# Binder recognition of an MPT63 family protein

The target was an MPT63 family protein from an unclassified Mycobacterium, possibly a single domain of it.

Target sequence: MTFTTTTVQAALSATGIAGASIFMAATAAANVQGFGATEQAIDGPLITDYTVSNLRPSDATIPGFQPAGQLYQADVTAKSDAGSIQPQISRFMARAFNGTVYQVVNSGPVPNGLDPSPIDQGQQTSGELYFDVTGQRPVGVVYTDGADDFLVWTRHV

Starting minibinder sequence: SPIVDWLIAFSFANGLSLPSDDADVVLAGDIPESLRLFRKNAREARRRGDRRTARLYREMYRRLRAYYRELRRRGLA

All structures and effects on binding were computed from modelled interfaces, and none was measured.

## Trial 1: G15Y

The binder's G15, in the loop after helix 1, made no lasting contact with the target. Tyrosine here was predicted to destabilize the complex severely, leaving no reliable binding geometry. Glycine can adopt backbone angles that are unfavorable for other residues, and this turn may have needed that freedom.

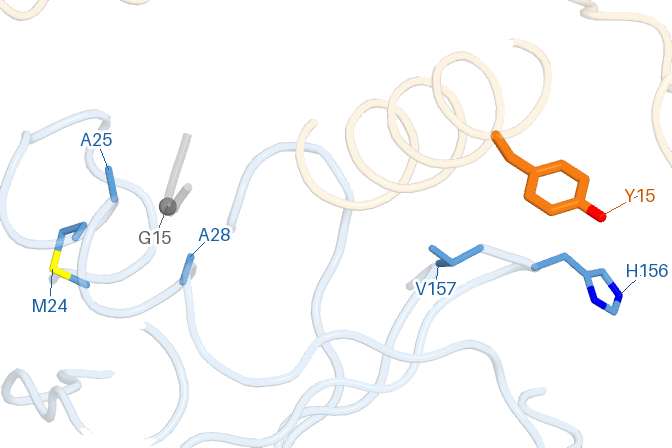
Close-up of G15Y near target M24, A25, A28, H156 and V157, with the old side chain in gray, the new in orange and target residues in blue. The close-ups each come from a single predicted structure, whose polar contacts are dashed; only those that persist from model to model count as bonds in the text.

## Trial 2: F12H

F12, on binder helix 1, lay against the target's strand residues R95, V139, V152 and T154. Its replacement with histidine greatly destabilized the predicted complex, and no dependable pose emerged. Histidine retained a ring, but its polar nitrogens probably suited this valine-rich surface poorly.

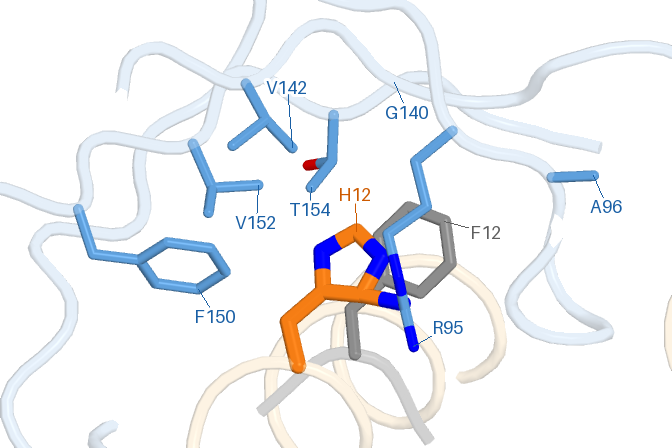
F12H beside target R95, V142, F150, V152 and T154.

## Trial 3: A13L

The binder's A13, on helix 1, only grazed target A28, A29 and V32. Leucine was predicted to destabilize the complex. It packed against target V32, but the binder shifted, suggesting that the longer side chain was accommodated at a cost to the overall fit.

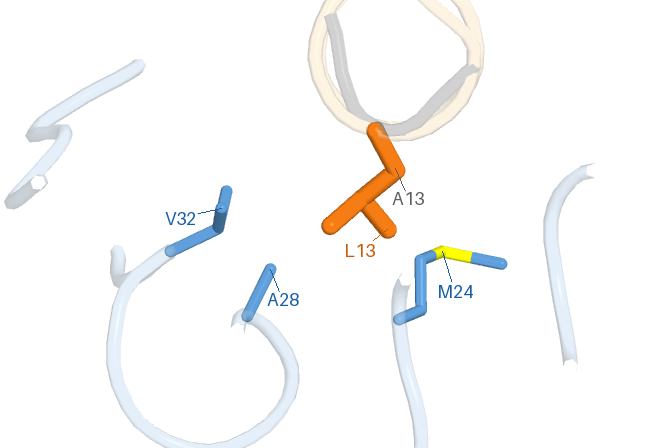
A13L with target M24, A28 and V32.

## Trial 4: F12A

This substitution reduced the binder's F12, which covered target R95, V139, V152 and T154, to alanine. A large destabilization was predicted, and the binder could not be placed with confidence. A methyl group was probably too small to cover the patch. Together with F12H, this suggested a need for both bulk and nonpolar character.

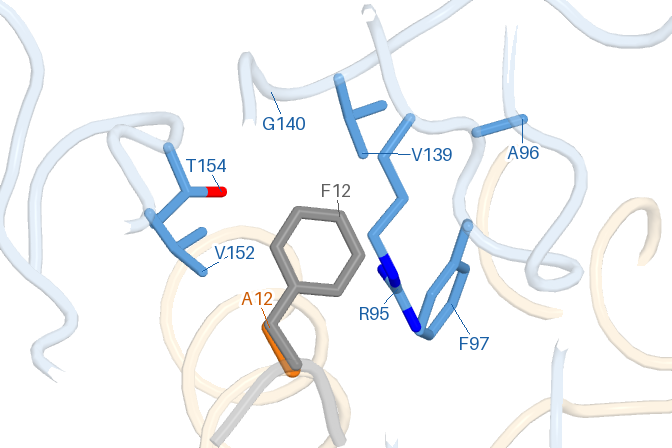
F12A facing target R95, F97, V139, V152 and T154.

## Trial 5: L7K

L7, on binder helix 1, brushed the target's loop residue F97. Lysine was predicted to destabilize the complex strongly and gave no trustworthy pose. A charge beside this aromatic ring may have been costly to shield from water. The starting design remained the baseline.

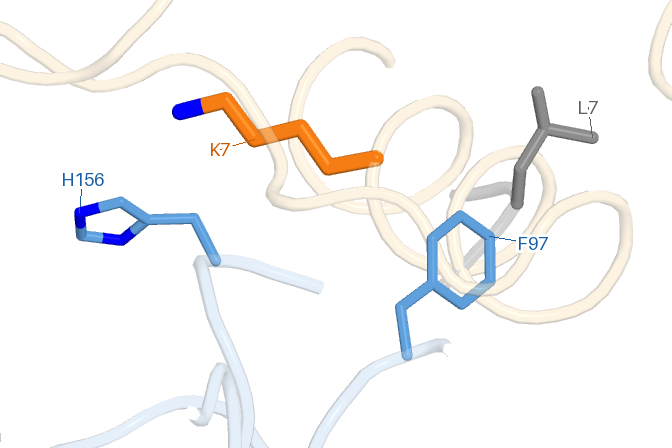
L7K near target F97 and H156.

## Trial 6: L7F/S11A/F12I

Three residues of binder helix 1 changed together. L7 had lightly touched target F97, S11 had rested against it, and F12 had covered target R95, V139, V152 and T154. The combination was predicted to stabilize the complex and became the baseline.

In a shifted pose, binder F7 and A11 both packed against target F97, while I12 retained contact with target R95 and V152. Binder F10 reached target F3. The binder's loop also gained hydrogen bonds, from the L16 backbone to target R95 and between the backbones of L18 and target N98. A more nonpolar enclosure for F97 and a better-seated loop could explain the gain, although no single substitution could be credited.

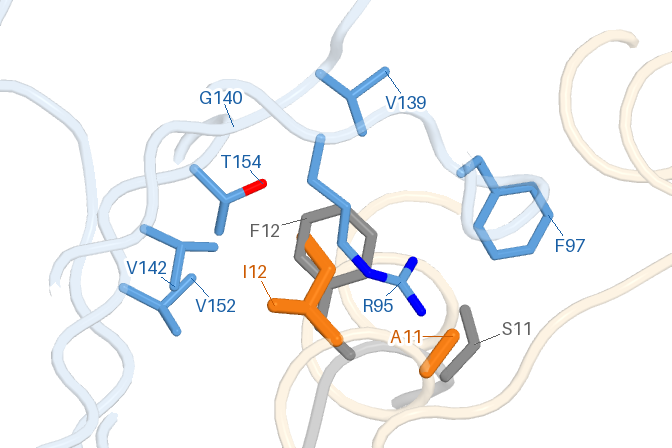
F12I and S11A with target R95, F97, V139, V152 and T154.

## Trial 7: A13V/N14H

Near the end of binder helix 1, A13 skimmed target F3, A30 and V32, and N14 skimmed target T6. Introducing valine and histidine stabilized the modelled complex, and both were carried forward.

V13 made only light contact with target A30, V32 and F150, and H14 had no persistent partner. As the pose moved, binder W6 and F10 left target F3, and W6 met target L12. Compact valine may have fitted where leucine had not, but these contacts did not clearly explain the improvement or separate the two substitutions.

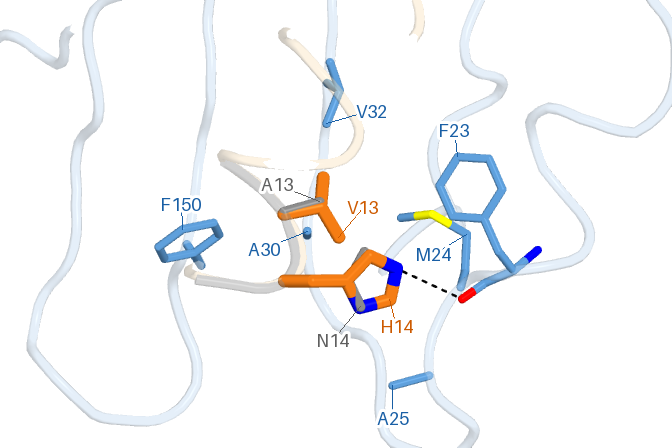
A13V and N14H near target F23, M24, A30, V32 and F150.

## Trial 8: I3T/R63L

Neither I3 on binder helix 1 nor R63 on helix 4 was in regular contact with the target. The pair of substitutions was predicted to destabilize the complex greatly, with no well-defined pose. Lost contacts could not account for this. Threonine's weak helix preference or the removal of arginine's charge might have affected the binder itself.

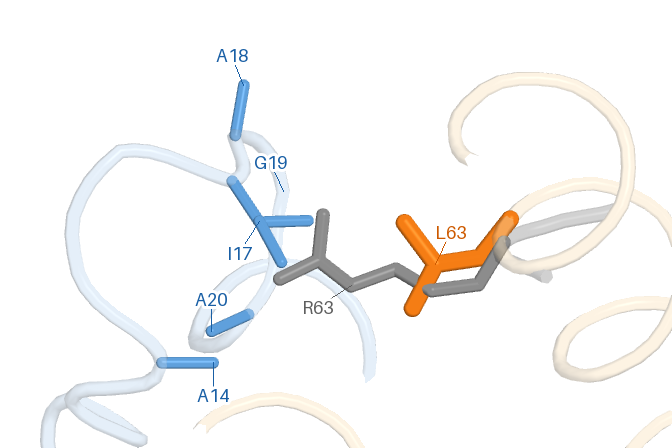
R63L near target A14, I17, A18, G19 and A20.

## Trial 9: Y57F

This substitution removed the hydroxyl from Y57, a residue on binder helix 4 with no sustained target contact. It was predicted to stabilize the complex and joined the baseline. F57 also stayed clear of the target, yet the pose shifted. The effect was presumably indirect, perhaps through packing within the binder.

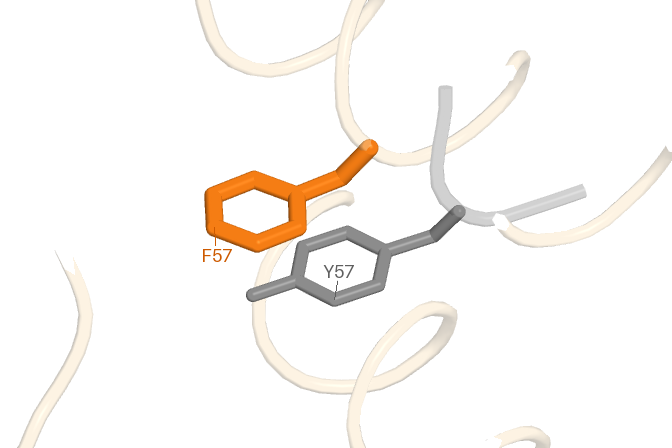
Y57F, with no target residue close enough to be drawn.

## Trial 10: V13R

In the new baseline, binder V13 packed against the target's loop residues F3 and A30. With arginine in its place, the complex was predicted to be far less stable, and the binder's placement became uncertain. A long, charged side chain was probably mismatched to this nonpolar site, where even leucine had been unfavorable.

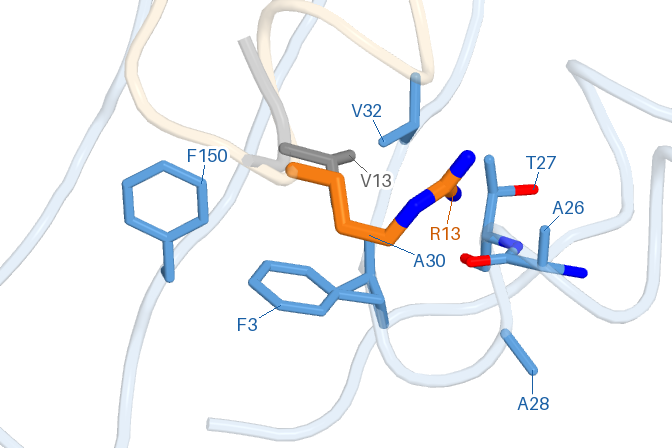
V13R among target F3, A28, A30, V32 and F150.

## Trial 11: V26Y

V26, on binder helix 2, was one of several side chains surrounding target F97. Tyrosine was predicted to destabilize the complex markedly, and no reliable pose was found. Although aromatic rings can pack well together, a residue this large may have crowded the space that F97 occupied.

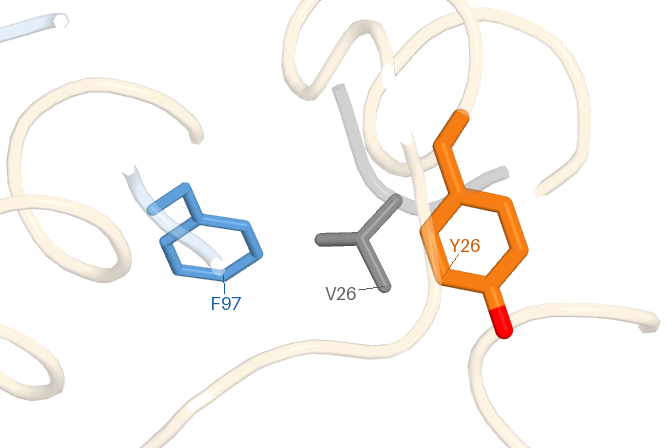
V26Y beside target F97.

## Trial 12: A9V/A23N/Y67R

Binder A9, on helix 1, grazed target V32, while A23, on helix 2, sat against target F97 and N98. Y67, on helix 4, had no regular target partner. Changing all three caused a large predicted destabilization and left the binding mode unresolved. Asparagine may have brought unwanted bulk and polarity next to F97, but the other substitutions could also have contributed.

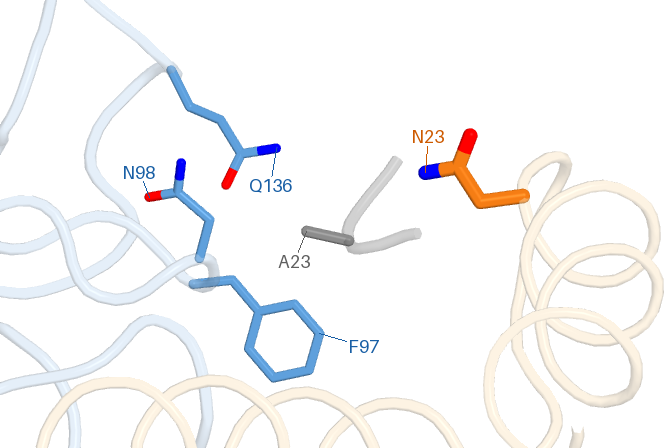
A23N with target F97, N98 and Q136.

## Trial 13: V26R

Here the binder's V26, which contacted target F97, became arginine. The complex was predicted to be strongly destabilized, with no credible pose. Arginine can interact favorably with aromatic rings, but like tyrosine it is much larger and more polar than valine. Both results pointed to a preference for a compact, nonpolar residue.

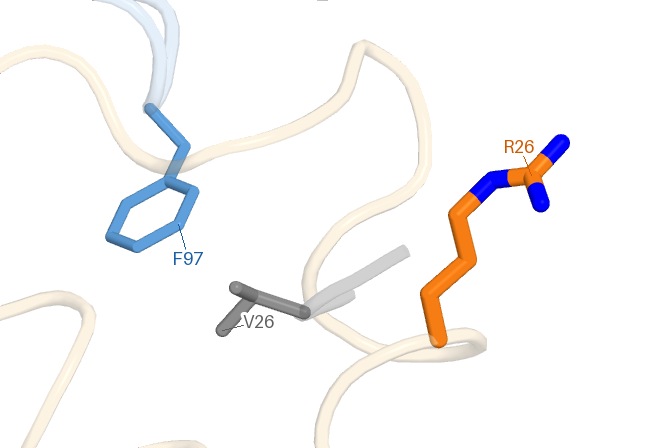
V26R beside target F97.

## Trial 14: I8K/A9S

On binder helix 1, I8 spanned target F97, V139, T154 and R155, while A9 made marginal contact with target V32. Lysine and serine together sharply destabilized the predicted complex, whose geometry became uncertain. Lysine seemed the likelier cause because it would bring positive charge into a hydrophobic contact near target R155, though it was not tested alone.

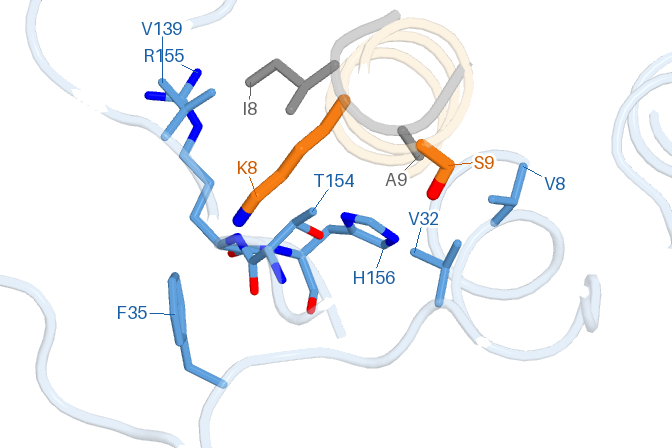
I8K and A9S near target V32, V139, T154, R155 and H156.

## Trial 15: I12F/V13S

Binder I12 rested on target R95 and V152, and V13 on target F3 and A30. Restoring phenylalanine while introducing serine was predicted to destabilize the complex substantially.

F12 made broader contact, with target R95, A96, V139, G140, V152 and T154, and binder A9 reached target V157. However, S13 merely brushed target V32. The shifted binder also lost the hydrogen bond from its A11 backbone to target R95 and the packing of L18 against target N98. These losses apparently outweighed the extra contacts, although either substitution could have caused them.

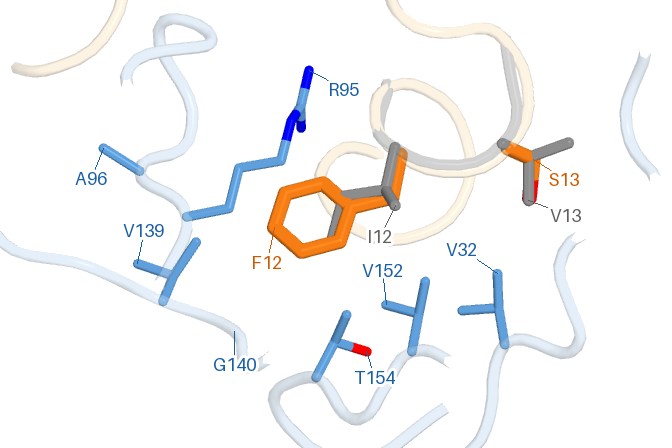
I12F and V13S with target V32, R95, V139, V152 and T154.

## Trial 16: A9G/V13L/H14E

Along binder helix 1, A9 lightly touched target V32, V13 packed against target F3 and A30, and H14 had no steady partner. The triple substitution was predicted to destabilize the complex severely and yielded no dependable pose. Leucine had already been unfavorable at position 13, and glycine may have loosened the helix. The part played by glutamate was unknown.

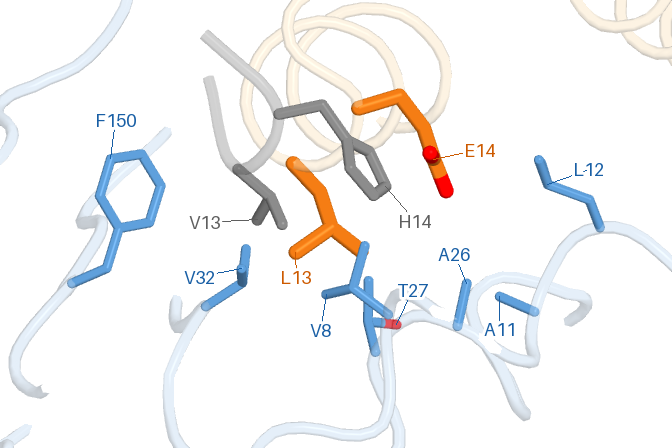
V13L and H14E near target V8, A11, L12, V32 and F150.

## Trial 17: I8V/A23Y

Binder I8 contacted target F97, V139, T154 and R155, and A23 lay against target F97 and N98. Shortening the first and enlarging the second produced a large predicted loss of complex stability, without a well-defined pose. Valine may have left a gap, or tyrosine may have collided with the target loop. Both variants that enlarged A23 fared poorly, but neither changed it alone.

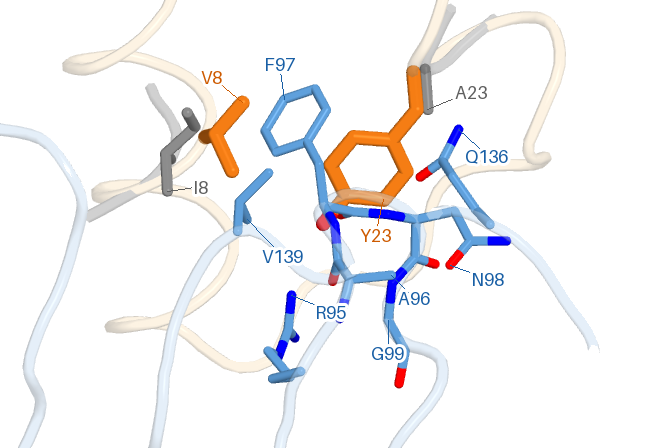
I8V and A23Y around target R95, F97, N98, Q136 and V139.

## Trial 18: V4Q/W6M/R63I

On binder helix 1, V4 grazed target R155 and W6 no longer held a steady target contact. R63, on helix 4, just reached target L12. The three substitutions were predicted to destabilize the complex greatly, and no reliable placement remained. Such marginal contacts offered little explanation. As in trial 8, R63 had become hydrophobic, but accompanying changes again obscured its role.

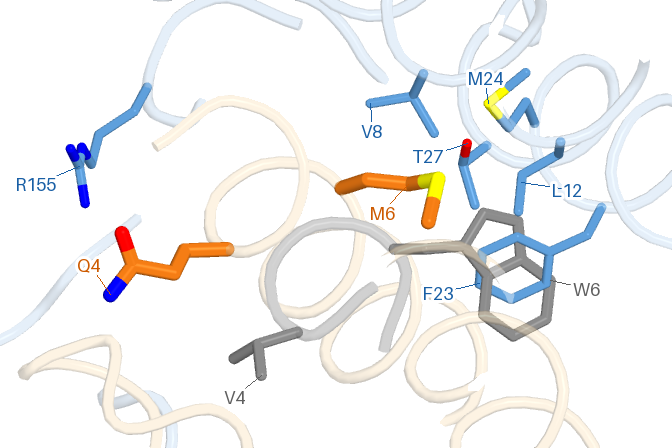
W6M and V4Q near target V8, L12, F23, M24 and R155.

## The resulting design

The best design came from trial 9 and carried L7F/S11A/F12I/A13V/N14H/Y57F. It was predicted to form a far more stable complex than the starting design, with a confidently modelled interface.

Final sequence: SPIVDWFIAFAIVHGLSLPSDDADVVLAGDIPESLRLFRKNAREARRRGDRRTARLFREMYRRLRAYYRELRRRGLA

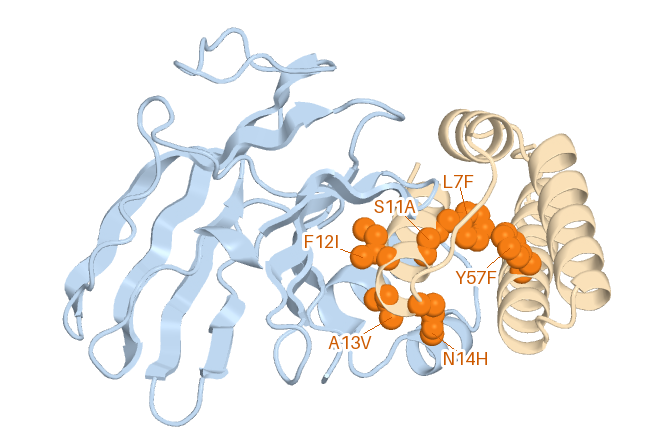
The whole final complex, with the target in pale blue, the binder in pale orange and side chains that differ from the start as orange spheres.

## What the predictions favored

The modelled interface centered on target F97, enclosed by binder F7, I8, A11, L18, A23, V26 and L27. The predictions favored nonpolar side chains here, with an aromatic ring at position 7, isoleucine at 8, alanine at 11 and 23, and compact valine at 26. Lysine at 7 and tyrosine or arginine at 26 were each strongly disfavored. The evidence for positions 8, 11 and 23, and for the ring at 7, came only from combined substitutions.

Against the target's strands, binder position 12 called for a substantial hydrophobic residue, with isoleucine in the best design and histidine and alanine disfavored. At position 13, beside target F3 and A30, the best design had valine, while variants with longer or polar residues fared worse.

Polar contacts bordered this core, although their side chains were never varied. Binder D5 formed a salt bridge with target R155, S20 hydrogen-bonded to target N98, and D24 to target Q136. The binder backbone added hydrogen bonds from A11 and L16 to target R95, from L18 to target N98, and from S20 to target Q136. The predictions also favored glycine over tyrosine at binder position 15 and, away from the interface, phenylalanine over tyrosine at 57. Overall, they favored closely fitted nonpolar side chains and an undisturbed binder loop, and argued against added charge or excess bulk around target F97.